The target is Fur-regulated basic protein A from Bacillaceae.

Target sequence: MLIMDRHRQVEEKISQLMNGYTAYAETDELIRLMKRDVARRQLNVFFDRTDTGCWFIPVDPGESKH

Starting binder sequence: NEKNEEFMKIYNEQKARAEILAEKFKDTPEYKELKRALFALYLMAKATKNREATPEEEARIKRLKEEIEELLEKLEKAAQ

Structure prediction before any mutation:
């Protein structure tokens, strides 16, 4: 049940990133799942860590290496 | 859009100030944080370039500009 809820949240946020929107994750567990899916899909995403969570910001392929 | 152009102007001004500080501070943790924050601001500006930023994105952009300004003022004072 809880795993299904986080999976749905991650799926929605990954879809946002693929459409050029940013995404924000508020817990360490969600951040880790997001980073895993970003890596698996080979998305270019910058991680902007804050006190309360982490912003995921899409990077155009020619902009920078991260 | 008009808001994105204004933000890019502020970004470019802050970036130019940071470049002046590089010779003295490039290896300091404060300067590395400044460069990271500038890059985050640049990417947020690009991500919202052709659309309306969400309220959460606008808040993050505002926070990044404030953090960058604080770092610039700190390093500029230290350079005196």
């Amino acid at each position: 049940m809880l795993i299904m809820d986080r999976h749905r949240q991650v799926e929605e946020k990954i879809s946002q990133l693929m459409n050029g929107y940013t995404a924000y994750a508020e817990t360490d567990e969600l951040i880790r799942l997001m980073k895993r899916d970003v890596a698996r899909r080979q998305l270019n995403v910058f991680f902007d860590r804050t006190d309360t969570g982490c912003w995921f910001i899409p990077v155009d392929p020619g902009e920078s290496k991260h | 859009n008009e808001k994105n152009e204004e933000f890019m102007k502020i970004y470019n001004e802050q970036k130019a100030r940071a470049e002046i500080l590089a010779e003295k501070f490039k290896d300091t943790p404060e300067y590395k944080e400044l460069k990271r924050a500038l890059f985050a601001l640049y990417l947020m500006a690009k991500a919202t370039k052709n659309r309306e930023a969400t309220p959460e994105e606008e808040a993050r952009i505002k926070r990044l500009k404030e953090e960058i300004e604080e770092l610039l003022e700190k390093l500029e004072k230290a350079a005196q």

All structures and effects on binding described here are computed, and none has been tested experimentally.

## Step 1

The binder mutations A40G and Y42K alter the second helix, where A40 rests against target D48 and Y42 hydrogen-bonds to target E63. The pair is computed to be unfavorable, so the starting design remains the current lead. K42 forms a salt bridge with E63, but G40 only grazes the target, and binder R36 loses its salt bridge to D48. Glycine may also loosen the helix.

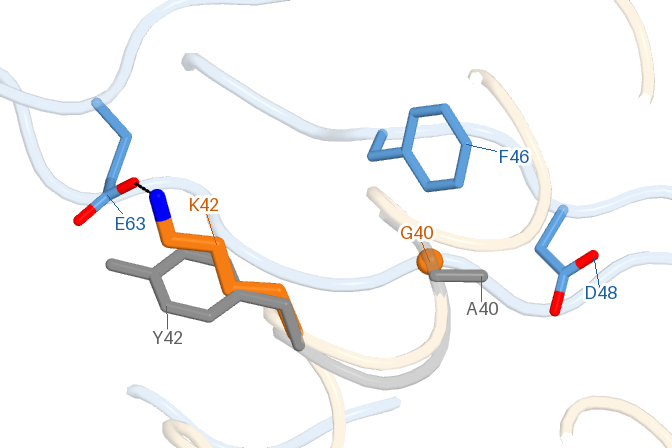
Y42K and A40G near target F46, D48 and E63, with old side chains gray, new ones orange and target residues blue. Throughout, dashed lines are the polar contacts of just the one model drawn; the text follows the consensus of the predictions, so the two can differ.

## Step 2

A47V enlarges a second-helix residue that skims target G20, T22 and I57, while A78E changes a third-helix position outside the interface. The modelled interface improves, and both mutations are carried forward. V47 lies against target I57 and P58, and binder E57 gains a hydrogen bond to the target T22 backbone. Better nonpolar packing may contribute, although valine's effect is not isolated.

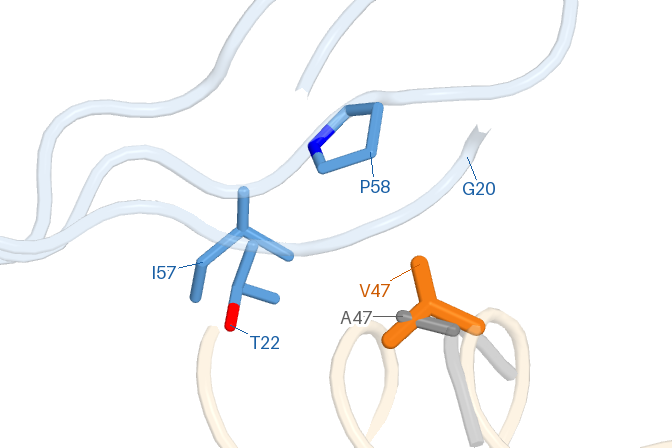
A47V with target G20, T22, I57 and P58.

## Step 3

R36W, F39M and E57I replace, respectively, a salt bridge to target D48, an aromatic contact with target F46, and a third-helix glutamate that hydrogen-bonds to target T22 and touches W55. The variant underperforms the current lead in silico. W36 and M39 both meet F46, and I57 of the binder still touches W55, but these nonpolar contacts apparently do not repay the lost polar ones.

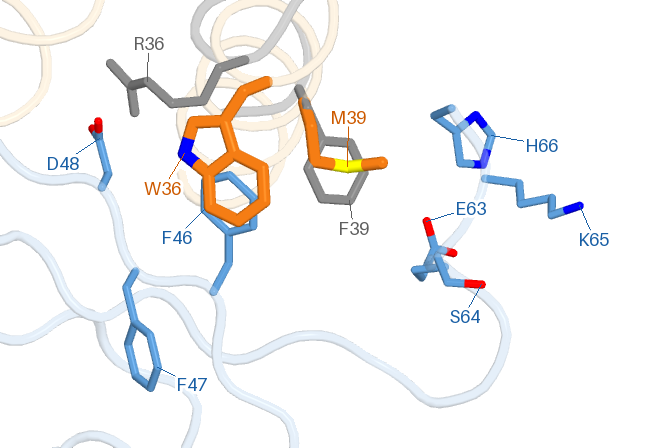
F39M and R36W with target F46, F47, D48 and E63 to H66.

## Step 4

V47F, E57K and L64G alter the valine against target I57 and P58, the glutamate bonded to target T22, and a third-helix leucine at the edge of target D48. The set is predicted to destabilize the complex greatly, and no reliable binding geometry emerges. Crowding by phenylalanine, loss of a hydrogen-bond acceptor and a more flexible helix are all plausible causes.

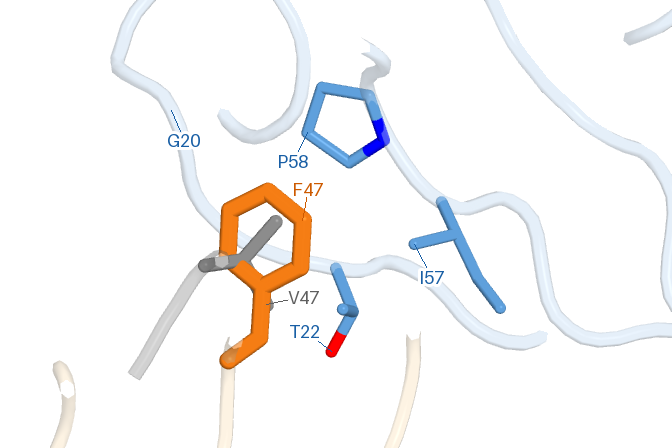
V47F with target G20, T22, I57 and P58.

## Step 5

A40R and V47S change the small residues facing target D48 and target I57 and P58, while R60V removes a third-helix arginine that pairs with D48 and leans on target W55. The result is far inferior by the score, with the binder's placement uncertain. Valine cannot supply the salt bridge, and an arginine at position 40 may be too bulky to take over.

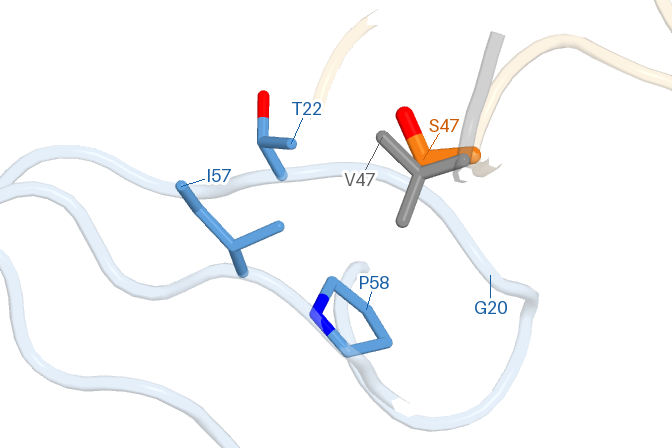
V47S with target G20, T22, I57 and P58.

## Step 6

A40F puts a ring where alanine meets target D48, and Y42F removes the hydroxyl from the tyrosine bonded to target E63. The modelled interface deteriorates. F40 reaches target F47, D48 and I57, whereas F42 retains only a marginal contact with E63. The lost hydrogen bond, or a ring pressed against a charged group, could outweigh the added packing.

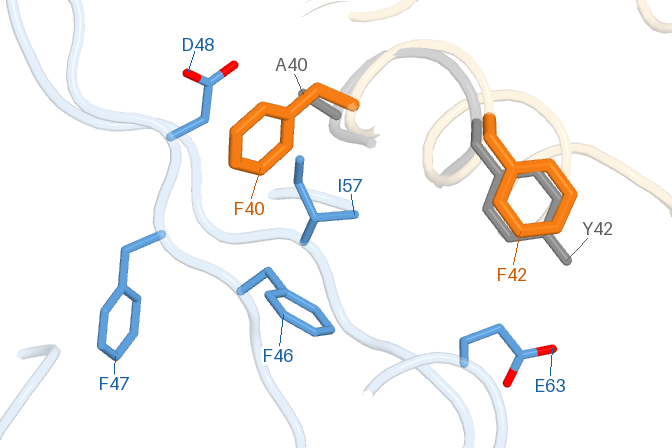
A40F and Y42F with target F46, F47, D48, I57 and E63.

## Step 7

M44A shortens a second-helix methionine lying on target T22 and I57. With it, E57K and R60W replace the partners of target T22 and D48, both of which also touch W55. The combination is computed to be highly unfavorable and yields no dependable model of the complex. Removing nonpolar packing and polar anchors together probably leaves too little to hold this region.

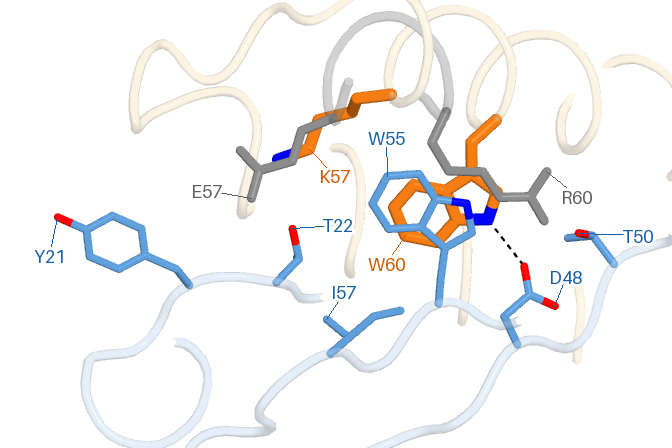
R60W and E57K with target Y21, T22, D48, T50, W55 and I57.

## Step 8

R51K and R60K exchange arginine for lysine in the binder loop touching target Y21 and at the salt bridge to target D48. By the score, this variant is inferior to the current lead. Both lysines preserve those contacts, and K51 adds a hydrogen bond to the target G20 backbone, while binder V47 shifts from target I57 toward T22. The contacts do not clearly explain the decline.

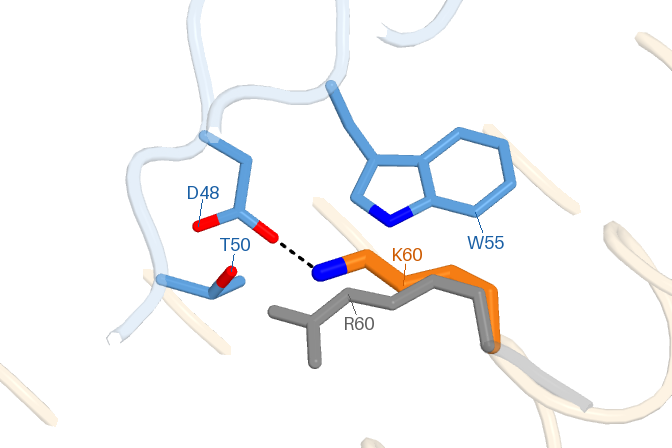
R60K with target D48, T50 and W55.

## Step 9

E56A, E57V and R60L make the third-helix residues around target W55 nonpolar, including those bonded to target T22 and D48. The variant underperforms severely in silico, and its position on the target is unresolved. This patch seems to need long side chains that can flank tryptophan while their polar tips reach neighboring groups.

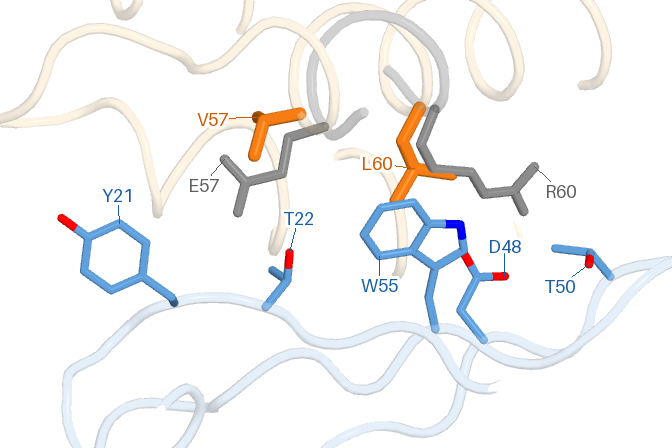
R60L and E57V, with the variant laid onto the earlier design's pose, near target Y21, T22, D48, T50 and W55.

## Step 10

N12E in the first helix and A45L in the second change residues with no persistent target contact. Together they are predicted to stabilize the complex, and both join the current lead. Neither new side chain engages the target, so contacts do not account for the gain. An effect on the binder's own fold is possible.

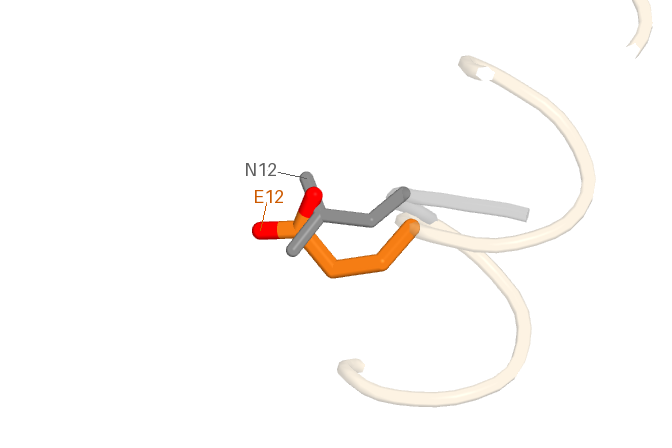
N12E, with no target residue close enough to be drawn.

## Step 11

V47S makes the contact with target I57 and P58 polar, and E57D shortens the glutamate that reaches target T22 and W55. The modelled interface deteriorates sharply, leaving no trustworthy binding arrangement. Aspartate keeps the charge but may lack the reach, and serine may suit the nonpolar patch poorly.

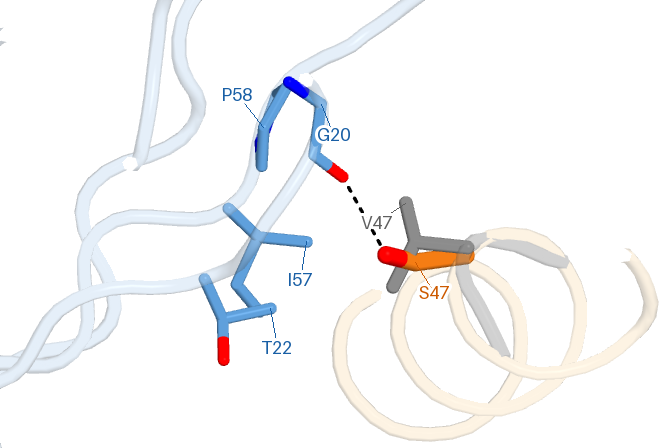
V47S with target G20, T22, I57 and P58.

## Step 12

F39Y adds a hydroxyl to the ring that contacts target F46, S64, K65 and H66, while V47A restores alanine opposite target I57 and P58. The score is essentially unchanged, and the current lead is retained. Y39 keeps F46 and H66, A47 only brushes target G20 and T22, and binder L43 picks up target I57. Both positions appear to tolerate these substitutions, unless their effects cancel, which tempers the case for valine in step 2.

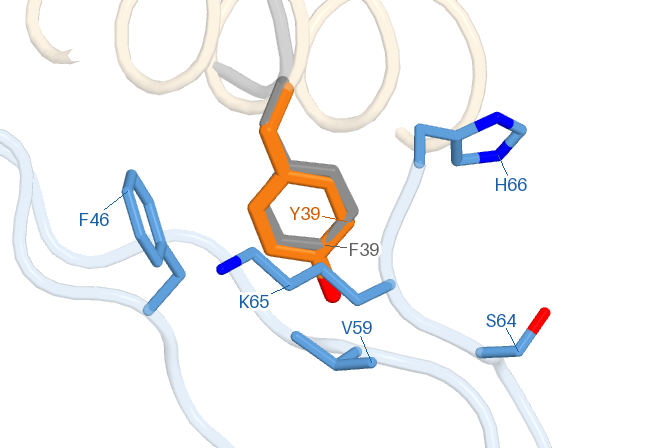
F39Y with target F46, V59, S64, K65 and H66.

## Step 13

Y11L changes a first-helix residue away from the target, R60K replaces the arginine contacting target D48, T50 and W55, and L64Y enlarges a leucine bordering D48. The set is computed to be unfavorable. Y64 hydrogen-bonds to D48, but K60 makes no salt bridge, and binder E56 and E57 both lose W55. Tyrosine may compete for D48 and disturb the third helix's fit.

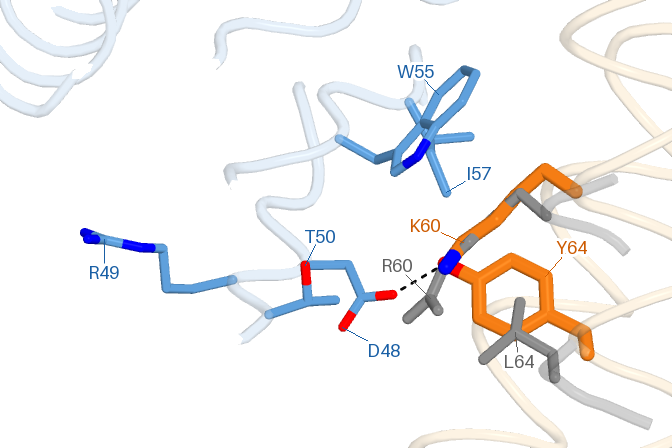
R60K and L64Y with target D48, R49, T50, W55 and I57.

## Step 14

R36Q replaces an arginine that now only grazes target F46, A37K changes its noncontacting neighbor, and R51M alters the loop residue against target Y21. The variant outperforms the current lead in silico, and all three mutations are kept. Q36 and K37 add no firm contact, while M51 stays on Y21. Binder L43 gains target I57, and binder M44 and E57 lose packing against target T22. Methionine may suit the aromatic ring without bringing a charge, but the source of the gain is unresolved.

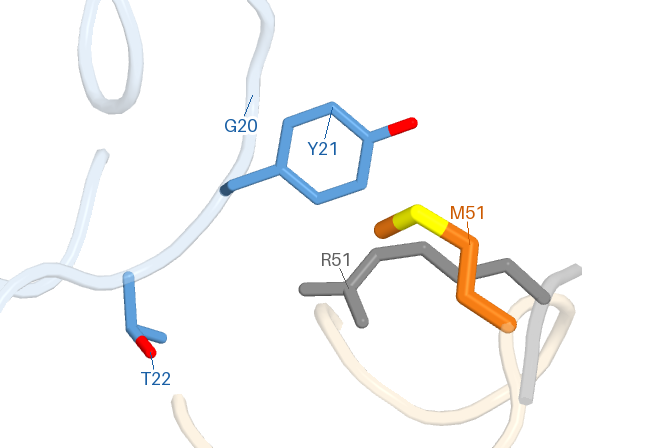
R51M with target G20, Y21 and T22.

## Step 15

Q36G, M44L and E57M alter the glutamine near target F46, the methionine on target I57, and the glutamate contacting target T22 and W55. They are predicted to destabilize the complex markedly, and the binder has no well-defined placement. Loss of the T22 hydrogen bond is a likely contributor, possibly compounded by glycine in the helix and leucine's different shape.

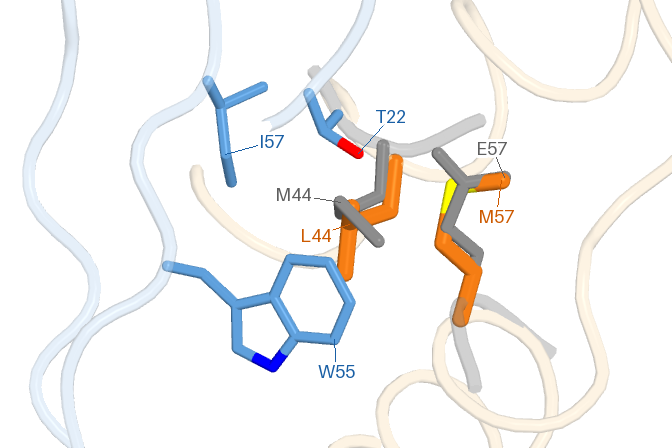
E57M and M44L with target T22, W55 and I57.

## Step 16

L38H changes a residue outside the interface, F39Y modifies the ring against target F46, E63, S64 and H66, and A40M lengthens the alanine against F46 and D48. This design is far inferior by the score and gives no credible docked structure. Since Y39 appeared tolerable in step 12, crowding at position 40 or disruption of the binder's fold by H38 seems more likely.

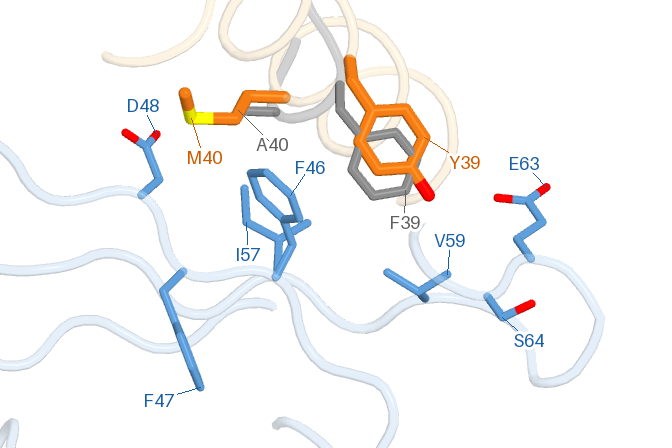
F39Y and A40M with target F46, F47, D48, I57, V59, E63 and S64.

## Step 17

F39N replaces the ring lying between target F46 and H66 with a small amide, and L64Y again enlarges the residue near target D48. The pair underperforms by a wide margin in silico, with no convincing bound orientation. Asparagine probably cannot cover the aromatic surface, though Y64 may share responsibility.

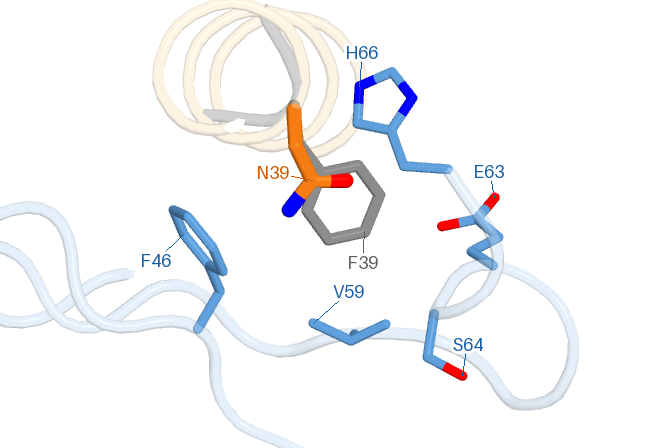
F39N, with the variant laid onto the earlier design's pose, near target F46, V59, E63, S64 and H66.

## Step 18

F39N is now paired with A40R, changing adjacent residues that both contact target F46, with A40 also meeting D48. The effect is computed to be strongly unfavorable, and the model cannot place the binder reliably. Any attraction between arginine and D48 seems insufficient to offset its bulk and the missing ring.

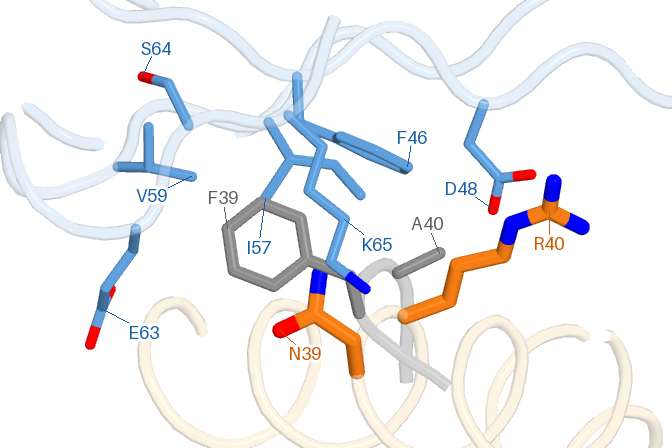
F39N and A40R with target F46, D48, I57, V59, E63, S64 and K65.

## Step 19

L43M changes the second-helix leucine seated on target F46, I57 and V59. E56Q neutralizes a residue against target W55, and L64M replaces the leucine bordering target D48. The modelled interface deteriorates greatly. Q56 keeps W55 and M64 stays peripheral, but M43 loses F46 and I57, touching V59 and E63 instead. Binder F39, A40 and Y42 also lose packing, suggesting that leucine helps seat the whole helix.

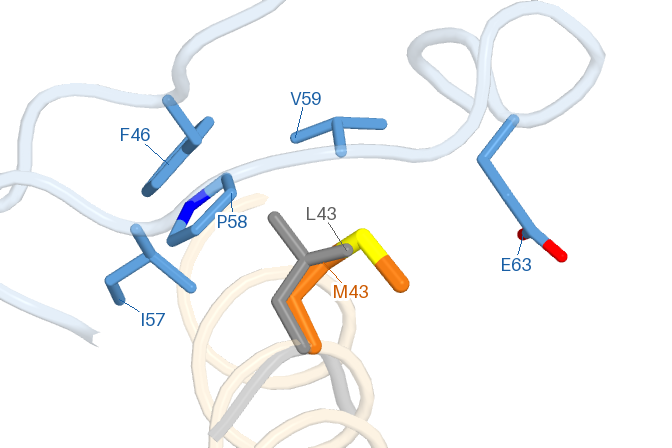
L43M with target F46, I57, P58, V59 and E63.

## Final design and the target's preferences

The best design overall comes from step 14 and carries N12E, R36Q, A37K, A45L, A47V, R51M and A78E. It is far superior to the starting design by the score, and its interface is predicted with confidence.

Final binder sequence: NEKNEEFMKIYEEQKARAEILAEKFKDTPEYKELKQKLFALYLMLKVTKNMEATPEEEARIKRLKEEIEELLEKLEKEAQ

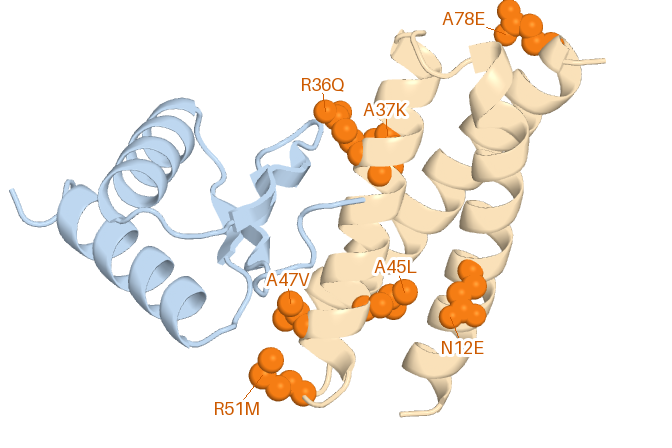
The final complex, with the target pale blue, the binder pale orange and side chains that differ from the start as orange spheres.

Every step combines mutations, so preferences at single positions are inferences. The predictions favor a nonpolar face on the binder's second helix, covering target F46, I57, P58 and V59. It uses an aromatic ring at position 39, alanine at 40, leucine at 43, methionine at 44, and valine or perhaps alanine at 47. In the loop, methionine at 51 suits target Y21.

Polar contacts border this face. Binder Y42 hydrogen-bonds to target E63, and binder K46, which is never varied, pairs with target D60 and E63. On the third helix, the predictions favor glutamate at 57 for target T22 and arginine at 60 for target D48, both flanking target W55 alongside binder E56.

The modelled results argue against a small polar residue at 39, glycine or bulky residues at 40, serine or phenylalanine at 47, and tyrosine at 64. They also disfavor replacing L43, E57 or R60, even with chemically similar residues. The favorable steps leave these anchors intact and change the rim of the interface or positions outside it.